Student: The target is Protein D2-like from Diaphorina citri. What is its site like?

Tutor: It combines hydrophobic strand residues, a helix bearing tryptophans, and loops rich in charged and aromatic side chains.

Student: The target sequence is: MPDMYYTSMMIAPDIPTFENSSMRYYLHSLTINILGKDKDKTGEDLVEYMGPAPHAGTGDHRYIWLVFKQPAFLKDVKEPRIKKDSTKGRAQYKWWLFMRHHNLSKPEAATFFYSVHDDHAKAHHEKILKLENDAIFS

The starting antibody Fv is: VH: QVQLKQSGPGLVQPSQSLSITCTVSGFSLTSADIHWVRQSPGKGLEWLGVISSRGRIVYNTPFTSRLSINKDNSKSQVFFKMNSLQSNDTAIYYCARILIVELDPIDYWGQGTLVTVSA VL: DILLTQSPVILSVSPGERVSFSCRASQSIDGILHWYQQRTNGSPRLLIKYAFELNDGIPSRFSGSGSGTDFTLSINSVESEDIADYYCQQSRFFPRTFGAGTKLELK

Tutor: Numbering runs sequentially along each chain, not by an antibody scheme, and binder residues are marked heavy or light. All structures are computed, and each effect comes from comparing predicted interfaces, not from measurement.

Student: What happens on changing heavy isoleucine 100 to arginine and light phenylalanine 52 to tyrosine?

Tutor: Predicted binding diminishes sharply against the template, our best design so far. Heavy Ile100 rests on the target's Ile64, Ala110 and Phe112, and light Phe52 on its Arg100. The design has no reliable pose, but a charge plausibly suits that hydrophobic patch poorly.

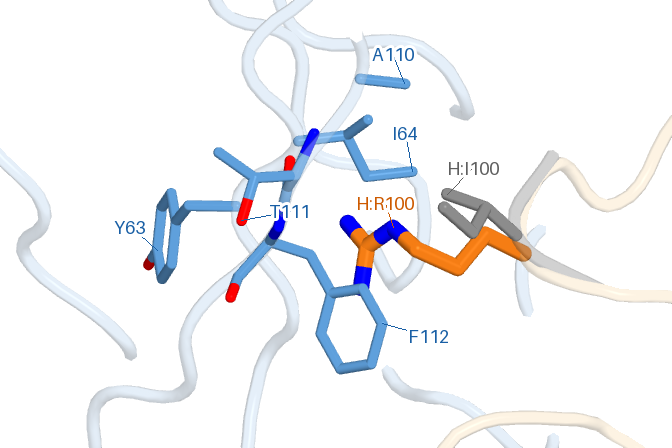
Heavy isoleucine 100 (gray) to arginine (orange), overlaid on the template's pose, with target Ile64, Ala110 and Phe112 (blue). Here and below, any dashes link polar atoms that lie close in one sampled model; the text follows the consensus of the predictions, so the two can differ.

Student: And heavy serine 53 to aspartate with heavy isoleucine 57 to threonine?

Tutor: Predicted binding is about the same, so the template stays. Heavy Asp53 keeps serine's hydrogen bond to target Tyr114 and adds packing there, while heavy position 57 only grazes the target either way.

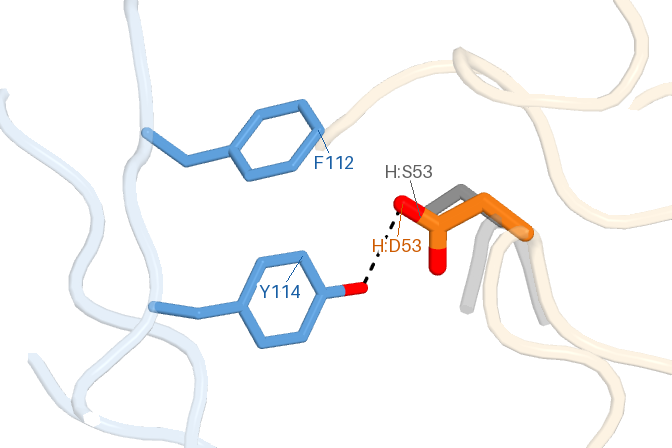
Heavy serine 53 to aspartate, with target Phe112 and Tyr114.

Student: Heavy valine 58 to isoleucine and heavy leucine 103 to tyrosine?

Tutor: These are predicted to diminish binding. Heavy Val58 lies against target Phe18 and Glu19, and heavy Leu103 against target Tyr25, Trp95 and Trp96. Larger side chains may crowd either spot, though no dependable pose confirms it.

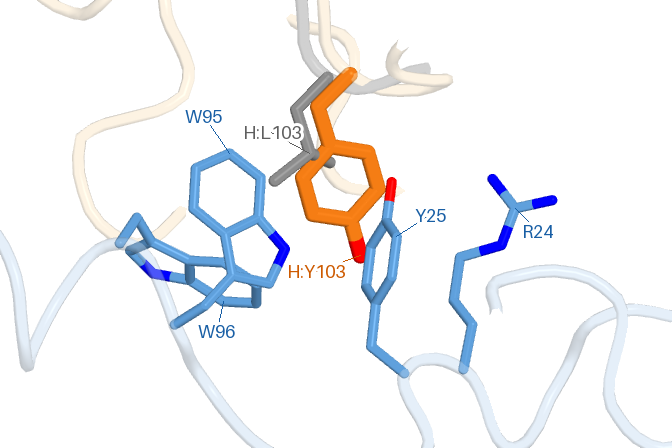
Heavy leucine 103 to tyrosine, with target Tyr25, Trp95 and Trp96.

Student: What about heavy valine 101 to histidine, heavy leucine 103 to aspartate and light aspartate 56 to tryptophan?

Tutor: Binding is predicted to diminish greatly, and the pose is uncertain. Both heavy residues touch target Trp95 in the template, so polar replacements may be costly to bury. Light Asp56 only brushes target Lys106.

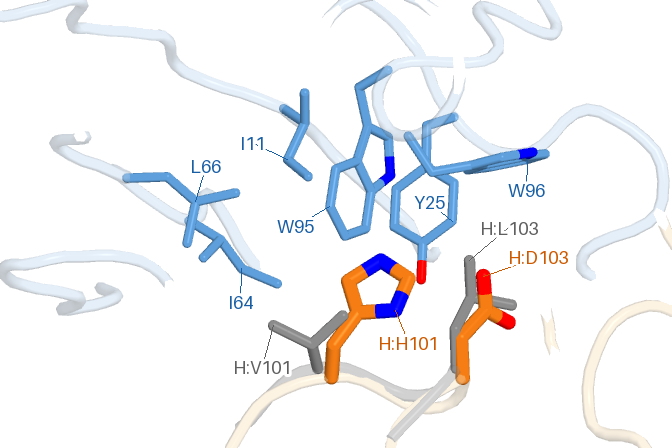
Heavy valine 101 to histidine and leucine 103 to aspartate, overlaid on the template's pose, with target Tyr25, Trp95 and Trp96.

Student: In the heavy chain, arginine 54 to serine, arginine 56 to lysine and isoleucine 100 to serine?

Tutor: Together they strongly diminish predicted binding. Heavy Arg54 and Arg56 form salt bridges with target Asp60 and Glu19 respectively, and the latter arginine also hydrogen-bonds to the target's backbone. The changes may weaken these links and heavy Ile100's packing, but the new contacts are unresolved.

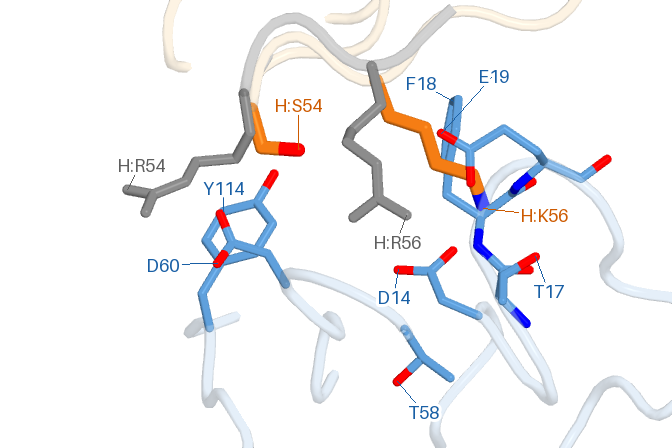
Heavy arginine 56 to lysine and arginine 54 to serine, overlaid on the template's pose, with target Glu19, Asp60 and Tyr114.

Student: Heavy arginine 54 to valine with light phenylalanine 52 to glutamate?

Tutor: Expected binding diminishes, with no trustworthy pose. Valine cannot form the salt bridge to target Asp60, and glutamate offers no ring to lay against target Arg100. Either loss could matter.

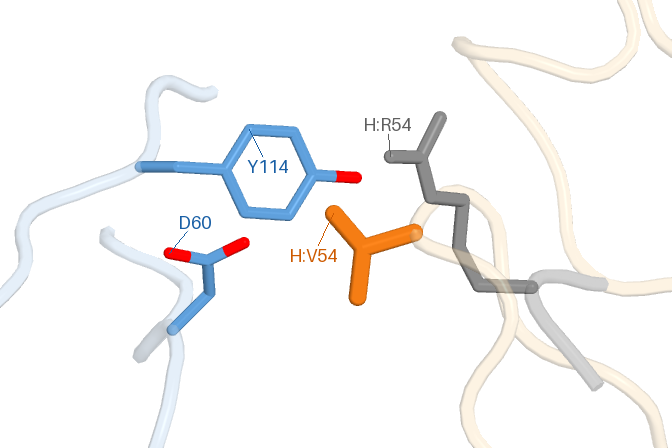
Heavy arginine 54 to valine, with target Asp60 and Tyr114.

Student: How about heavy serine 53 to aspartate with heavy isoleucine 100 to valine?

Tutor: The pair is predicted to diminish binding. The pose is unclear, but since the aspartate is tolerated in an earlier design, suspicion falls on valine, which has one carbon fewer to fill the hydrophobic patch.

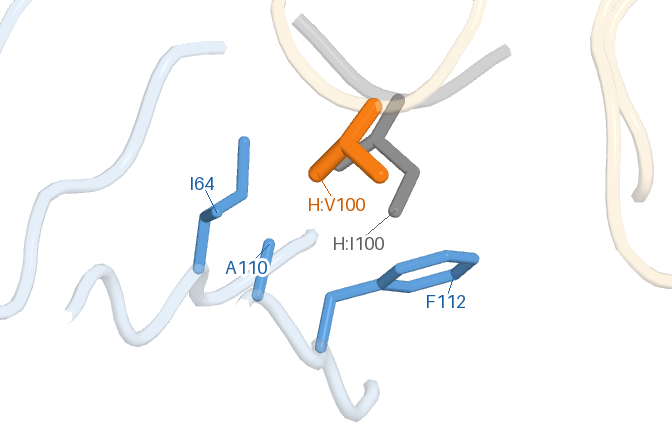
Heavy isoleucine 100 to valine, with target Ile64, Ala110 and Phe112.

Student: Heavy arginine 54 to tyrosine and heavy valine 101 to isoleucine?

Tutor: Predicted binding holds roughly level, and the template stays. Heavy Tyr54 trades the salt bridge for hydrogen bonds to target Asp14 and the Asp60 backbone, plus wider packing, which may compensate. Heavy Ile101 additionally reaches target Leu66.

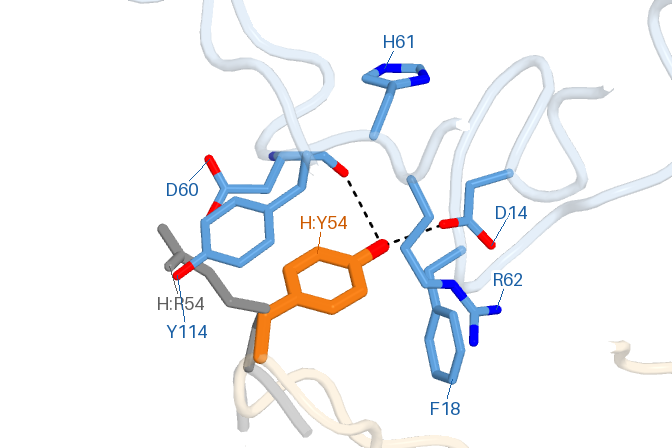
Heavy arginine 54 to tyrosine, with target Asp14, Asp60, Arg62 and Tyr114.

Student: In the heavy chain, isoleucine 100 to valine, valine 101 to asparagine and glutamate 102 to tyrosine?

Tutor: Modelled binding diminishes steeply. Heavy Glu102 pairs with target Arg62 and hydrogen-bonds to target Tyr25. Removing its charge while making its neighbours less hydrophobic may loosen the loop's grip, though no clear pose emerges.

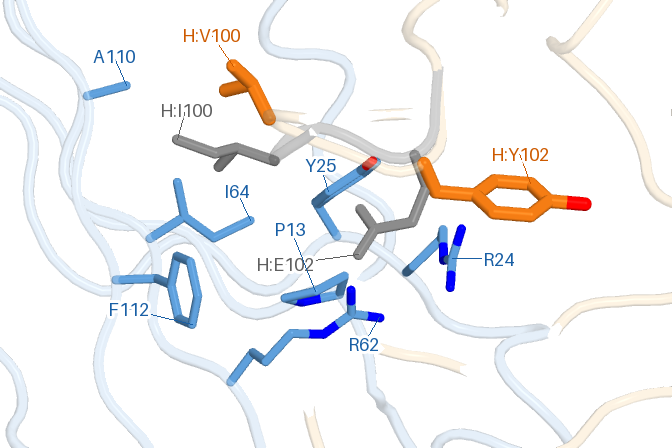
Heavy glutamate 102 to tyrosine and isoleucine 100 to valine, overlaid on the template's pose, with target Tyr25, Arg62 and Ile64.

Student: Light isoleucine 32 to tyrosine and light phenylalanine 52 to tryptophan?

Tutor: These are predicted to boost binding greatly, and the design becomes the template. Light Tyr32 keeps contact with target Trp96, adds target Arg24 and Tyr25, and hydrogen-bonds to that arginine's backbone. Light Trp52 covers target Met99 as well as Arg100. Larger aromatics seem to fit this surface, but the pose also shifts, moving heavy Val101 from target Trp95 to Ala110, so neither change earns sole credit.

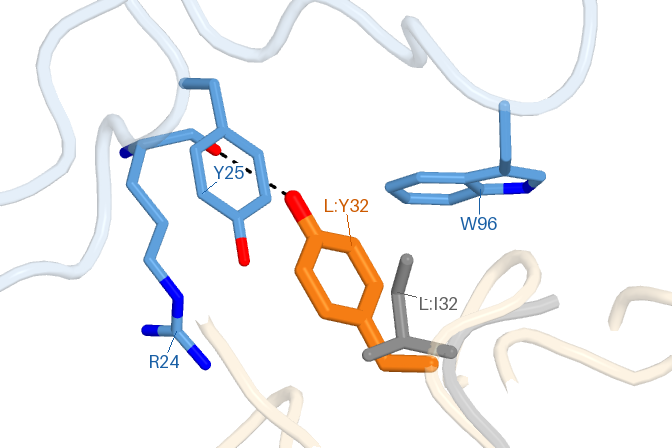
Light isoleucine 32 to tyrosine, the old binder overlaid on the new pose, with target Arg24, Tyr25 and Trp96.

Student: Heavy aspartate 33 to histidine, heavy serine 52 to leucine and light arginine 92 to proline?

Tutor: Predicted binding diminishes severely, leaving no credible pose. In the template, heavy Asp33 pairs with target Arg62, heavy Ser52 touches target Phe18, and light Arg92 hydrogen-bonds to target Ser22's backbone. Lost charge, added bulk or proline's rigidity could each be responsible.

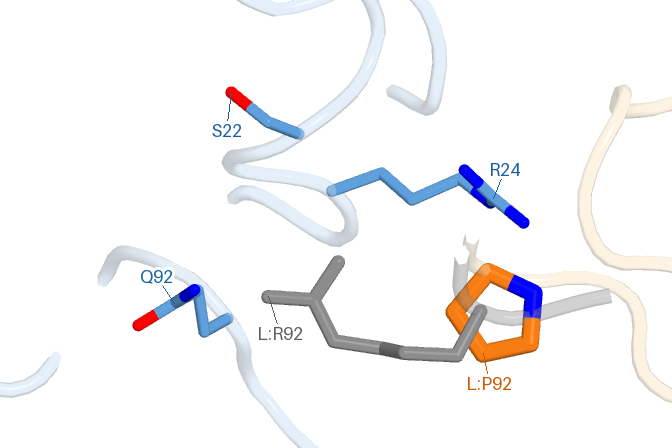
Light arginine 92 to proline, overlaid on the template's pose, with target Ser22, Arg24 and Gln92.

Student: And heavy serine 53 to aspartate with light arginine 92 to isoleucine?

Tutor: That boosts predicted binding, and both changes join the template. Heavy Asp53 keeps the hydrogen bond to target Tyr114 and now forms a salt bridge with target Arg62, perhaps enabled by the shifted pose. Light Ile92 rests against target Ser22 instead of hydrogen-bonding to it. Their contributions cannot be separated.

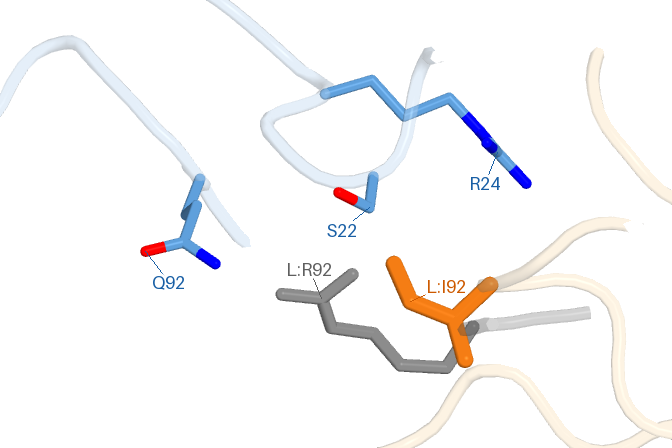
Light arginine 92 to isoleucine, with target Ser22, Arg24 and Gln92.

Student: Heavy leucine 103 to glycine, light alanine 51 to methionine and light phenylalanine 94 to asparagine?

Tutor: The three are predicted to boost binding and are carried forward. The contacts do not readily explain why: heavy Gly103 gives up most of leucine's packing, light Asn94 only skims target Glu19, and light Met51 makes no lasting contact. Elsewhere, heavy Arg56 switches its salt bridge from target Glu19 to Asp14.

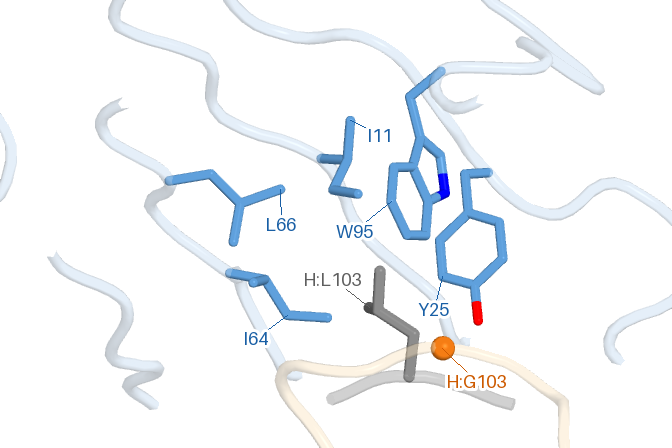
Heavy leucine 103 to glycine, with target Ile11, Tyr25, Ile64 and Trp95.

Student: What about heavy aspartate 53 to glycine and light tyrosine 32 to methionine?

Tutor: Expected binding hardly moves, so the template stands. Heavy Gly53 loses the bonds to target Arg62 and Tyr114, while light Met32 lacks tyrosine's hydrogen bond but lies against target Arg24, Tyr25 and Trp96. New hydrogen bonds from heavy Arg56 and light Trp52 to the target's backbone may offset the losses.

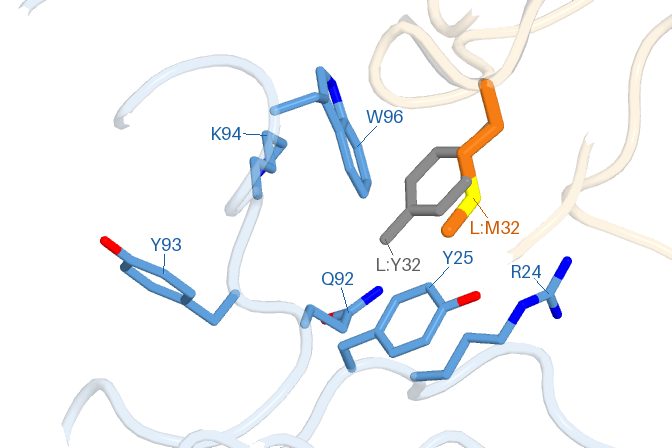
Light tyrosine 32 to methionine, with target Arg24, Tyr25, Lys94 and Trp96.

Student: In the light chain, aspartate 30 to glycine, tyrosine 50 to lysine and asparagine 94 to histidine?

Tutor: They are predicted to diminish binding greatly. Light Gly30 loses contact with target Lys94, light Lys50 abandons tyrosine's packing against target Trp95 and Trp96, and light His94 scarcely reaches the target. Uncovering those tryptophans is a plausible cause, though not an isolated one.

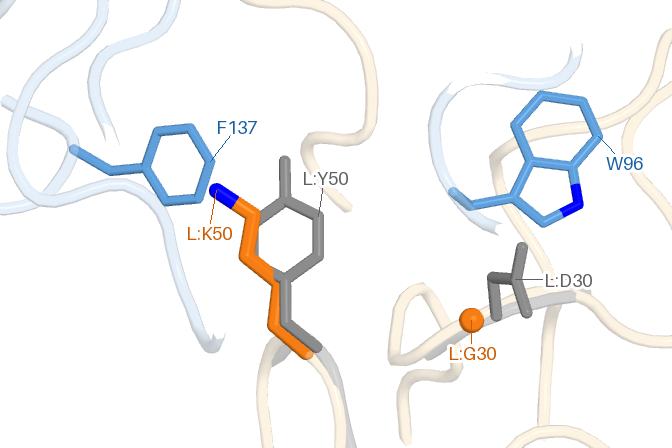
Light tyrosine 50 to lysine and aspartate 30 to glycine, the old binder overlaid on the new pose, with target Trp96 and Phe137.

Student: Which design comes out best?

Tutor: The current template, with predicted binding far above the start. It carries heavy Asp53 and Gly103, and light Tyr32, Met51, Trp52, Ile92 and Asn94.

Its sequence is: VH: QVQLKQSGPGLVQPSQSLSITCTVSGFSLTSADIHWVRQSPGKGLEWLGVISDRGRIVYNTPFTSRLSINKDNSKSQVFFKMNSLQSNDTAIYYCARILIVEGDPIDYWGQGTLVTVSA VL: DILLTQSPVILSVSPGERVSFSCRASQSIDGYLHWYQQRTNGSPRLLIKYMWELNDGIPSRFSGSGSGTDFTLSINSVESEDIADYYCQQSIFNPRTFGAGTKLELK

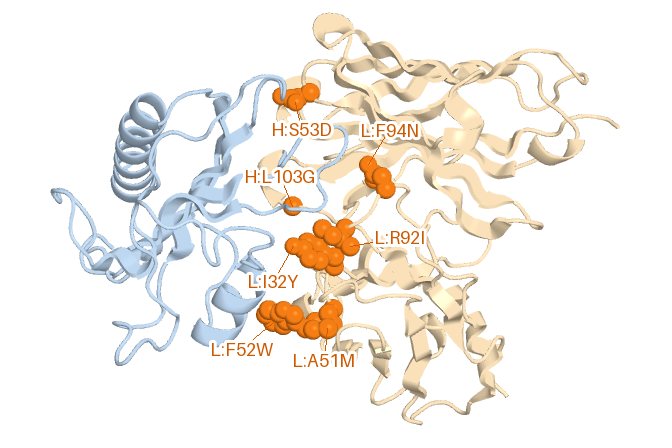
The final complex, with the target pale blue, the binder pale orange and side chains that differ from the start as orange spheres.

Student: So what does this target want from a binder?

Tutor: The predictions favor hydrophobic heavy Ile100 and Val101 over the target's Ile64 and Phe112, bordered by complementary charges: heavy Asp33 and Asp53 for target Arg62, heavy Arg54 and Arg56 for target Asp60 and Asp14, and heavy Asp104 for target Arg24. They also favor large aromatics at light 32, 50 and 52, against the target's Trp95, Trp96 and Arg100. Tyrosine at heavy 54, glycine at heavy 53 and methionine at light 32 appear tolerated.

Because the changes come in groups, the warnings are inferences: avoid shrinking or charging heavy 100, putting a ring or an acid at heavy 103, where glycine suffices, or stripping aromatic cover from the target's helix.